# A nanobody against a FeoA-like domain

The site on this target poses a mixed chemical problem. One short helix presents both leucines, which need shelter from water, and carboxylates, which are costly to bury without polar partners. Beside it runs a strand with backbone groups open to hydrogen bonding. The target is a ferrous iron transporter FeoA-like domain-containing protein from an Acidobacteriota bacterium, and the binder is a nanobody.

Target sequence: MKTVSSPSRPSPGLAPIHLTELTAGVEARLHAVQLGDEDFALLEALGMTRSCRFRVCKAGDPWIVQVRETRIGLADSVARRLLVVPQA

Starting nanobody: QVQLVETGGGLVQTGGSLRLSCKASGRTSGINVAGWFRQAPGKERDFVAKIRWSDGSTTYADSVKGRFTISRDNASNMVYLLMNNLKPEDTAVYYCAALVLYYDSSGTPILEYYWGQGTQVTVSS

Predicted structure:
């Protein structure tokens, strides 16, 4: 049993941050969405679901993220309403 | 780019009606959801109503259900808010908003929110 790391367990010390604070190459998990239900439904249809894991392909306006096999662009007006947790 | 311009605000007495209009211009083909928000003095901006462009389905804040009606005209890129039985509590700056989906040169879908500059609605007692 590994006592130094538990890679399947998230760090309890990481606070959610806005997606707009991430840099390219960072992986993160969607924590909360500060959008109405109709707006979030569109994000879900594009593959960005609650607690999904994603990687930042391009930082800046727009942010380009990869969710599994799909790339999605998020302009600042959308990205700043997404709270995320960086993944170690 | 998309630009949103609200018109139709003004002063109206309690119990009265107003219709707000929002004209969308620019690259409007990607409008997916459009709606109205409002901000009273000293308060945060609150959701009022939204309409999904594809099927016309609507969602309303509880405080306006039964009194306000959102509609759209795809051909003219207009979004409307018909406000009936107005109350002093409806006094606010009303903002049109649109969630737009467009594709970049690589075919990547991009989501962007656009906002108008707002129109004042004042309901006198």
């Amino acid at each position: 049993m590994k006592t130094v790391s538990s890679p399947s367990r998230p760090s309890p010390g990481l606070a959610p941050i806005h997606l707009t604070e991430l840099t390219a190459g960072v992986e993160a998990r969607l924590h909360a969405v500060q959008l109405g239900d109709e707006d979030f439904a569109l994000l879900e249809a594009l593959g960005m679901t609650r607690s999904c894991r994603f990687r930042v392909c391009k930082a800046g306006d727009p942010w380009i993220v990869q969710v599994r096999e799909t790339r999605i662009g998020l302009a600042d007006s959308v990205a700043r309403r997404l709270l995320v947790v960086p993944q170690a | 780019q998309v630009q949103l311009v609200e018109t139709g605000g003004g002063l109206v007495q309690t119990g009265g009606s107003l219709r707000l209009s929002c004209k969308a211009s620019g690259r409007t083909s990607g409008i997916n959801v459009a709606g109205w928000f409002r901000q009273a003095p000293g308060k945060e901006r609150d959701f009022v109503a939204k309409i999904r462009w594809s099927d016309g389905s609507t969602t309303y804040a509880d405080s306006v259900k039964g009194r306000f009606t959102i509609s759209r005209d795809n051909a003219s890129n207009m979004v409307y808010l018909l406000m009936n039985n107005l109350k002093p509590e409806d006094t606010a700056v009303y903002y049109c908003a649109a969630l737009v989906l467009y594709y970049d040169s690589s075919g990547t879908p991009i989501l962007e929110y656009y906002w108008g500059q707002g129109t004042q609605v004042t309901v006198s007692s």

Every structure and every effect on binding described here is predicted by computation, not measured. Numbering runs sequentially along each chain, with no antibody scheme. Each mutant is made from, and compared with, the reference, meaning the best design so far. All edits are in the binder, and target residues are marked as such.

At the outset, the nanobody's CDR3 loop lies along the target's strand, with the backbones of Pro109 and Leu111 hydrogen bonding to it. From CDR2, Lys50 forms a salt bridge with target Asp39, and Arg52 with target Glu38.

## CDR3 and the leucine patch

With Leu111Gln, predicted affinity is far lower. Leu111 rests among target Leu42, Leu43, Leu46 and Leu74, while its backbone bonds to target Gly73 and Ala75. The mutant yields no reliable bound structure, so the glutamine's contacts are unknown. An amide in this nonpolar hollow would probably give up water without finding new partners.

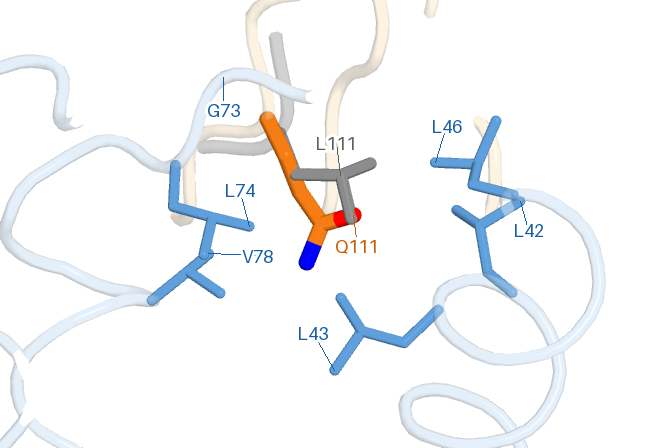
Leu111Gln overlaid on the earlier pose near target Leu42, Leu43, Leu46 and Leu74, with the old side chain gray, the new one orange and target residues blue. These views use one predicted model apiece and draw its polar contacts as dashes; the description keeps to bonds found in a majority of the models.

Leu111Ile improves the modelled interface and becomes the reference. Isoleucine keeps the backbone bonds and the contacts with target Leu42, Leu43 and Leu46, but exchanges target Leu74 for Val78. Elsewhere, Leu101 reaches target Leu42 and Pro109 leaves target Leu46. Branching at the beta carbon favors an extended backbone, which may suit a residue paired with a strand.

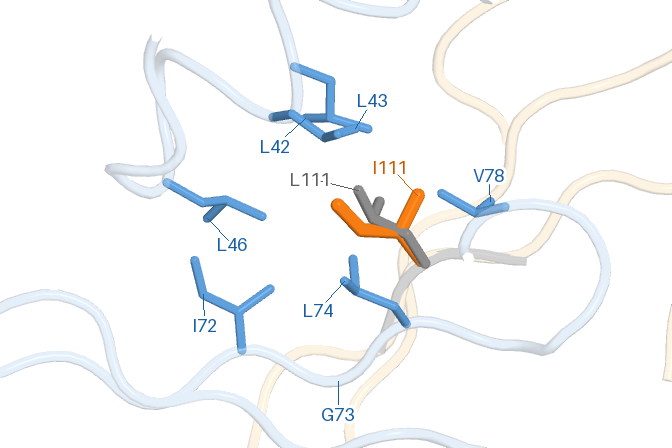
Leu111Ile among target Leu42, Leu43, Leu46, Leu74 and Val78.

Ile110Asn and Tyr113His together make the modelled interface deteriorate sharply. In the reference, Ile110 lies against target Pro62 and Gly73. Tyr113 touches target Leu35 and Asp39, hydrogen bonds to that aspartate, and bonds through its backbone to target Ser77. The mutant has no dependable pose. Lost nonpolar cover or histidine's shorter reach could be responsible, but the edits cannot be separated.

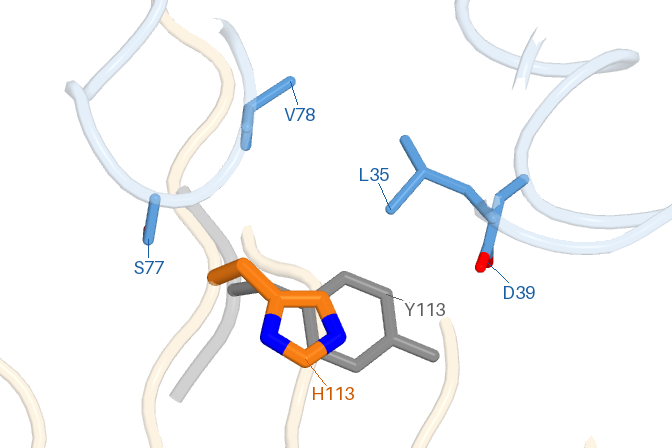
Tyr113His with target Leu35, Asp39, Ser77 and Val78.

For Leu101Trp, predicted affinity is much lower. Leu101 leans on target Leu42, and with tryptophan in its place no credible complex emerges. The indole is also hydrophobic, so the likely trouble is its size or rigid shape beside the helix.

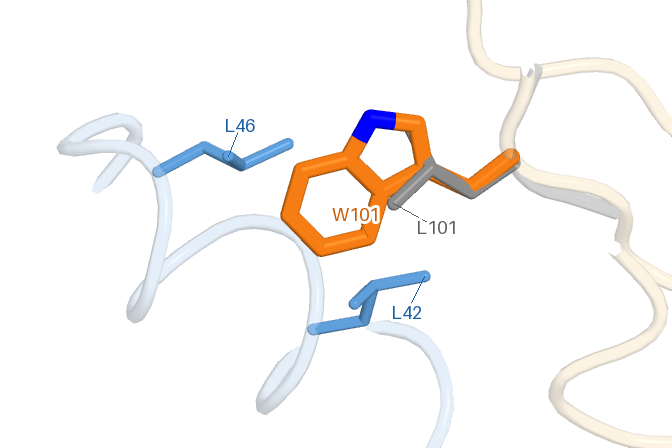
Leu101Trp beside target Leu42 and Leu46.

## The paired strand and its flanks

Tyr113Ala gives lower predicted affinity. Alanine touches target Ser77 and keeps the backbone bond to it, but the contacts with target Leu35 and Asp39 vanish, side-chain hydrogen bond included. Framework Phe37 now meets target Leu35 and Pro109 regains target Leu46, apparently without making up for the ring. Framework Arg45 also comes near target Arg81, a potentially repulsive pairing.

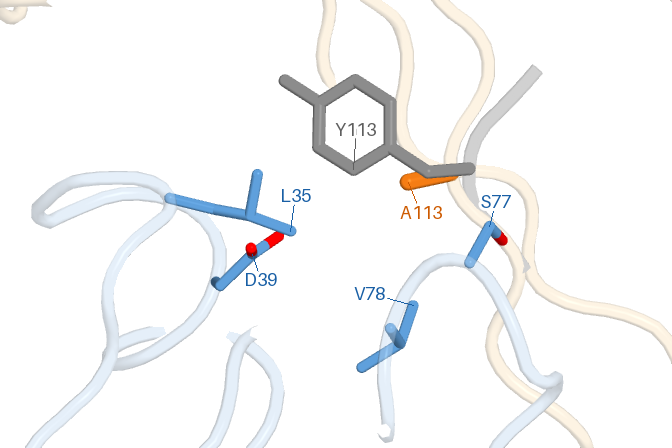
Tyr113Ala near target Leu35, Asp39 and Ser77.

The modelled interface deteriorates with Thr108Leu. Threonine contacts target Arg71 and Ile72, and leucine extends this to target Ile64 and Gly73. Ile111 picks up target Leu74, while Ile110 loses target Pro62. The larger side chain may shift the loop, and touching more of the target does not ensure a better fit.

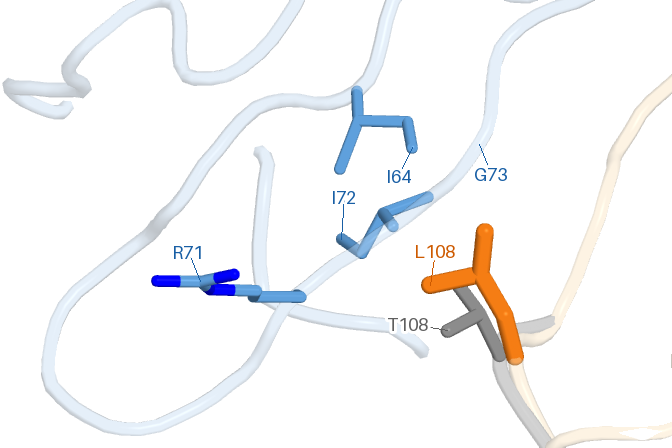
Thr108Leu against target Ile64, Arg71, Ile72 and Gly73.

Combining Thr59Val with Ile110Thr gives higher predicted affinity, and both edits carry into the new reference. In CDR2, Val59 only grazes target Glu38, to which the threonine was hydrogen bonded. Lys50 gains a salt bridge with that glutamate, perhaps a favorable exchange of partners. Thr110 keeps isoleucine's branched shape and its contacts with target Pro62 and Gly73, and Pro109 returns to target Leu46. Neither edit can be credited alone.

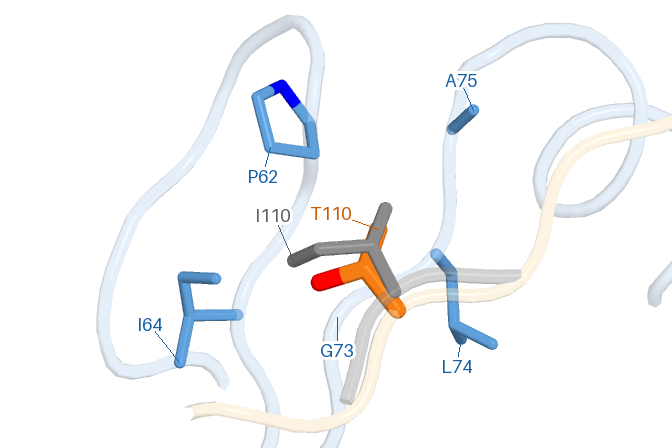
Ile110Thr near target Pro62, Ile64 and Gly73.

On this new reference, Tyr113Ala leaves predicted affinity far lower. Alanine again holds only target Ser77, giving up target Leu35 and Asp39. The salt bridge to target Glu38 also passes from Lys50 to Arg52. A loss in both backgrounds suggests that the tyrosine side chain supplies something its backbone cannot.

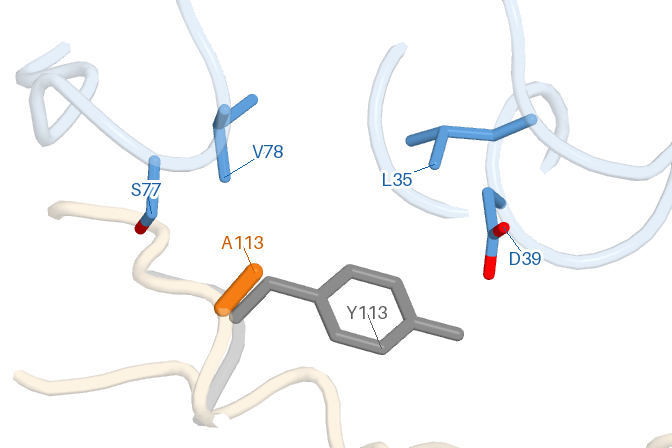
Tyr113Ala with target Leu35, Asp39, Ser77 and Val78.

Thr110Val with Ile111Val improves the modelled interface, and this mutant takes over as the reference. Val110 has a methyl in place of threonine's hydroxyl and still meets target Pro62 and Gly73. Val111 no longer reaches target Leu46, but retains target Leu42, Leu43 and Val78 along with its backbone bonds. No contact is gained, so the contacts do not explain the result. Adjacent valines may sit comfortably in a strand, though their separate contributions are unknown.

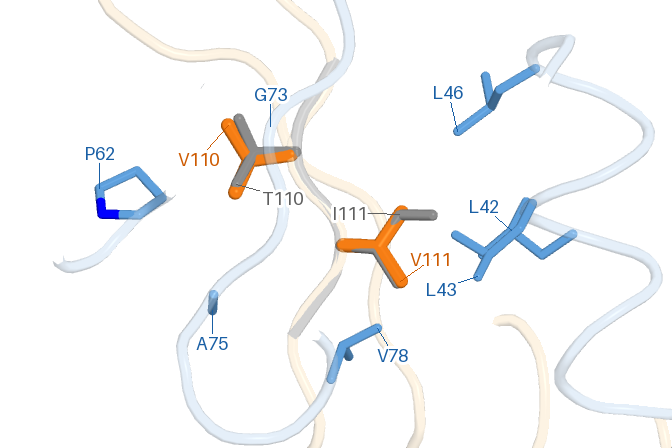
Ile111Val and Thr110Val with target Leu42, Leu43, Leu46, Pro62, Gly73 and Val78.

Predicted affinity is much lower for Tyr113Ser. Serine keeps the backbone bond to target Ser77 and adds a side-chain bond to it, but reaches neither target Leu35 nor Asp39. Lys50 also loses its salt bridge to target Asp39, Leu101 leaves target Leu42, and Val111 leaves target Leu43. A hydroxyl alone seems insufficient without the ring that carries it across to the aspartate.

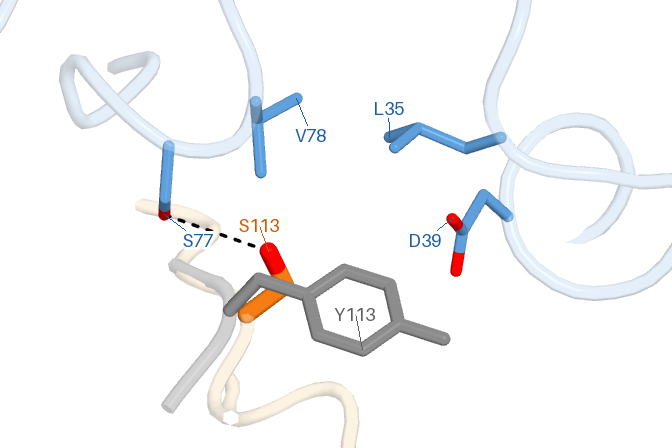
Tyr113Ser near target Leu35, Asp39 and Ser77.

## The acidic end of the helix

When Asn32Tyr accompanies Leu99Ser, the modelled interface deteriorates badly. In CDR1, Tyr32 touches target Leu42 much as the asparagine does. Leu99 covers target Asp39 and Leu42, whereas Ser99 makes no lasting contact. Val33 leaves target Glu38, and Lys50 trades its salt bridges for a hydrogen bond to that glutamate's backbone. Removing the leucine plausibly unsettles this region, but the tyrosine may contribute.

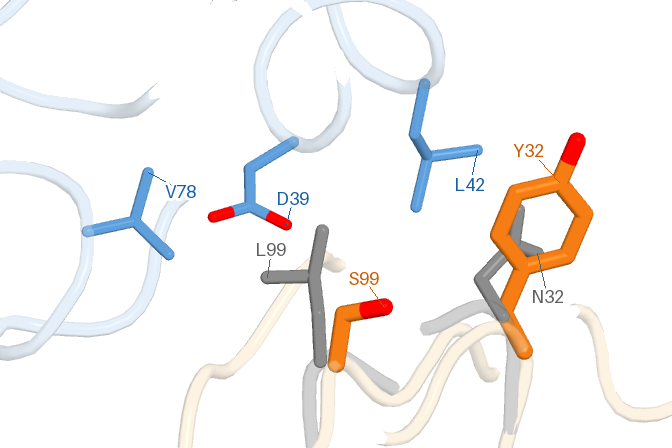
Leu99Ser and Asn32Tyr with target Asp39, Leu42 and Val78.

Lys50Arg plus Val111Ile yields far lower predicted affinity. Lysine forms salt bridges with target Glu38 and Asp39. Arginine still touches the glutamate but pairs only with the aspartate. Ile111 recovers target Leu46 and Tyr113 settles against target Ser77, while Leu101 loses target Leu42. Since isoleucine served in earlier references, suspicion falls on the broader guanidinium group, although this mutant does not isolate it.

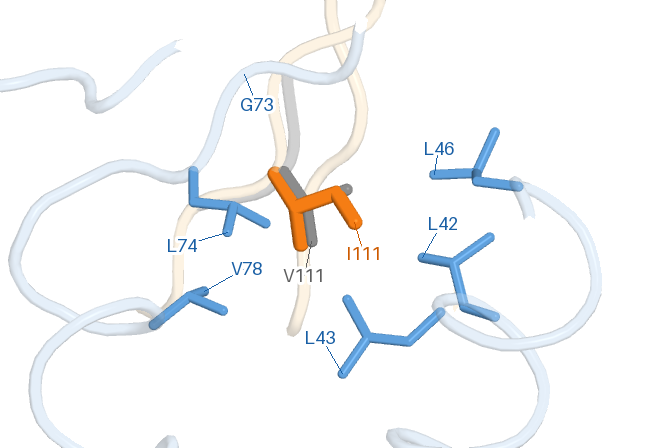
Val111Ile among target Leu42, Leu43, Leu46 and Val78.

Lys50Asn alone also makes the modelled interface deteriorate greatly. The short, neutral amide stays in contact with target Glu38 but cannot form salt bridges with it or with target Asp39. Tyr113 gains contact with target Ser77, to little apparent benefit. These neighboring carboxylates seem to need a well-placed positive charge.

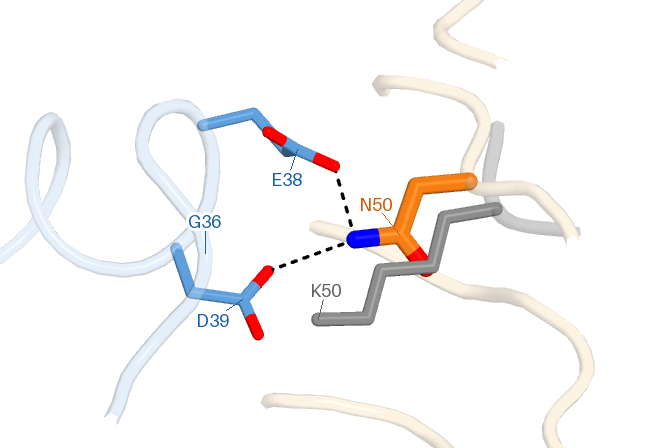
Lys50Asn facing target Gly36, Glu38 and Asp39.

## Along the CDR3 contact surface

With Thr108Lys and Tyr113Trp, predicted affinity is far lower. The reference has Thr108 against target Arg71 and Ile72, and Tyr113 bonded to target Asp39, but the mutant's placement is too uncertain to read. Lysine could be repelled by the arginine, and tryptophan lacks the phenolic hydroxyl. Either or both may matter.

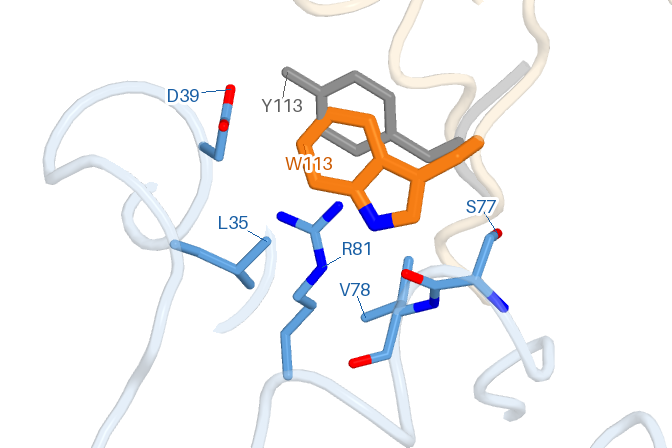
Tyr113Trp overlaid on the earlier pose near target Leu35, Asp39, Ser77 and Arg81.

The modelled interface deteriorates steeply when Leu101Arg is paired with Tyr113Trp. Arg101 merely brushes target Leu42 and Leu46, in place of leucine's steady contact with the former. Trp113 keeps target Leu35 and the backbone bond to target Ser77, yet loses target Asp39 entirely. Val33, Val110 and Val111 lose target Glu38, Pro62 and Leu43, respectively. A charge beside the leucines and an aromatic ring that misses the aspartate are both plausible causes.

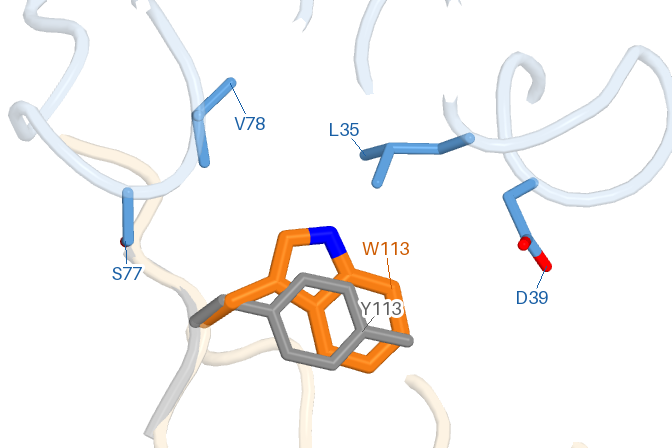
Tyr113Trp with target Leu35, Asp39, Ser77 and Val78.

Val110Leu and Glu112Trp together leave predicted affinity much lower. Leu110 keeps target Gly73 but loses target Pro62. Trp112 reaches that proline and target Asp61, in addition to target Ala75, which the glutamate already touches. Val111 gains target Leu74, but Tyr113 no longer packs against target Leu35 and Asp39. The added bulk may pull the tyrosine out of its seat.

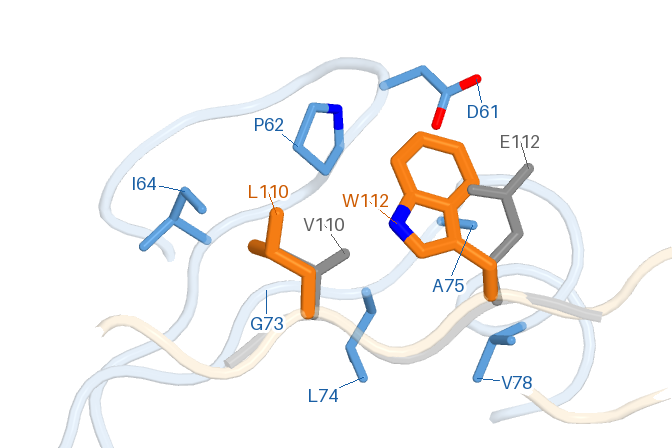
Glu112Trp and Val110Leu near target Asp61, Pro62, Gly73 and Ala75.

The mutant carrying Asn32Trp and Leu101Thr has lower predicted affinity. Trp32 keeps target Leu42, adds target Ala41 and hydrogen bonds to the backbone of target Glu38. Arg52 gains a salt bridge with that glutamate, and Tyr113 gains target Ser77 and Val78. Thr101, however, scarcely reaches target Leu42. Losing leucine's cover may outweigh the additions, though the tryptophan could carry its own cost.

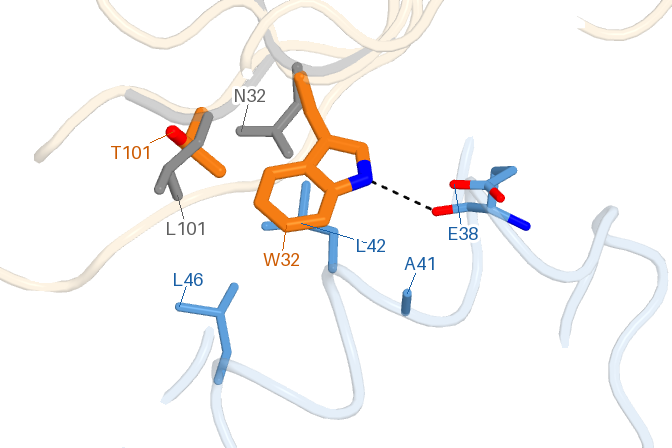
Asn32Trp and Leu101Thr with target Glu38, Ala41, Leu42 and Leu46.

Asp104Tyr with Tyr113Leu makes the modelled interface deteriorate heavily. Where Asp104 only skims target Ile64, Tyr104 lies against it and target Pro62, which Val110 now loses. Leu113 retains the backbone bond to target Ser77 and touches that residue, but abandons target Leu35 and Asp39. This resembles the alanine mutants and suggests that hydrophobicity cannot replace the tyrosine, although the effect of Tyr104 is unresolved.

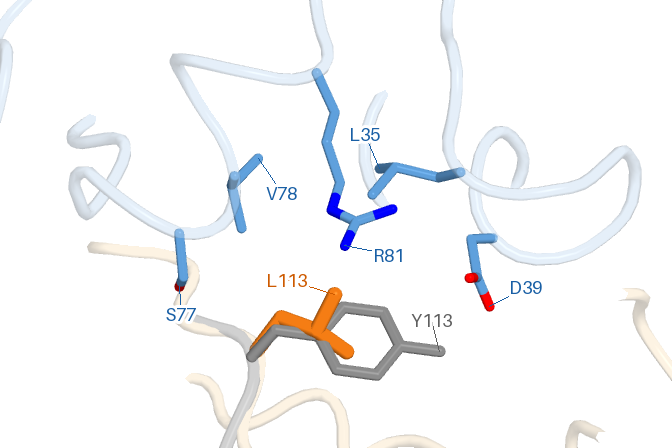
Tyr113Leu near target Leu35, Asp39, Ser77 and Val78.

For Pro109Leu, predicted affinity is far lower. Proline sits on target Leu46 and makes a backbone hydrogen bond with target Gly73, while the mutant finds no trustworthy pose. The ring probably helps shape the loop for strand pairing, and leucine both frees the backbone and needs more room.

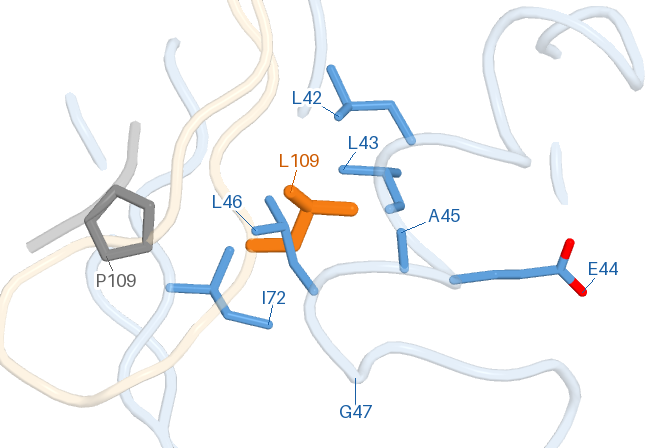
Pro109Leu overlaid on the earlier pose near target Leu42, Leu46 and Ile72.

## The whole interface

The best design is the reference that emerged from Thr110Val and Ile111Val. It differs from the start by Thr59Val, Ile110Val and Leu111Val. Its predicted affinity is far higher than the starting nanobody's, and its interface is modelled with confidence.

Final nanobody: QVQLVETGGGLVQTGGSLRLSCKASGRTSGINVAGWFRQAPGKERDFVAKIRWSDGSTVYADSVKGRFTISRDNASNMVYLLMNNLKPEDTAVYYCAALVLYYDSSGTPVVEYYWGQGTQVTVSS

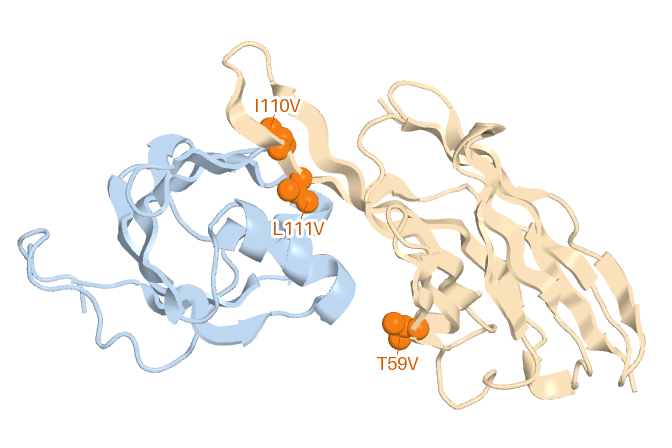
The final complex, with the target pale blue, the binder pale orange and side chains that differ from the start as orange spheres.

The predictions favor a compact CDR3 strand whose backbone pairs with target Gly73 and Ala75. Position 111 suits a beta-branched hydrocarbon, valine or isoleucine, facing target Leu42, Leu43 and Val78. Around it, they favor a small threonine at 108, proline at 109 and a small branched residue at 110 against target Pro62. Leucines at 99 and 101 cover target Leu42, though the case for Leu99 rests on a paired edit.

At the acidic end, the models prefer lysine at 50, bridging target Glu38 and Asp39. They also prefer tyrosine at 113, with its ring on target Leu35, its side-chain hydrogen bond to target Asp39 and its backbone bonded to target Ser77.

The predictions argue against polar side chains in the leucine patch, extra bulk at 101, 108 or 109, and removal of the charge at 50 or the tyrosine at 113. Larger residues often add contacts here while predicted affinity falls, so a close fit that preserves the strand pairing and the partners of the carboxylates appears to matter more than added surface.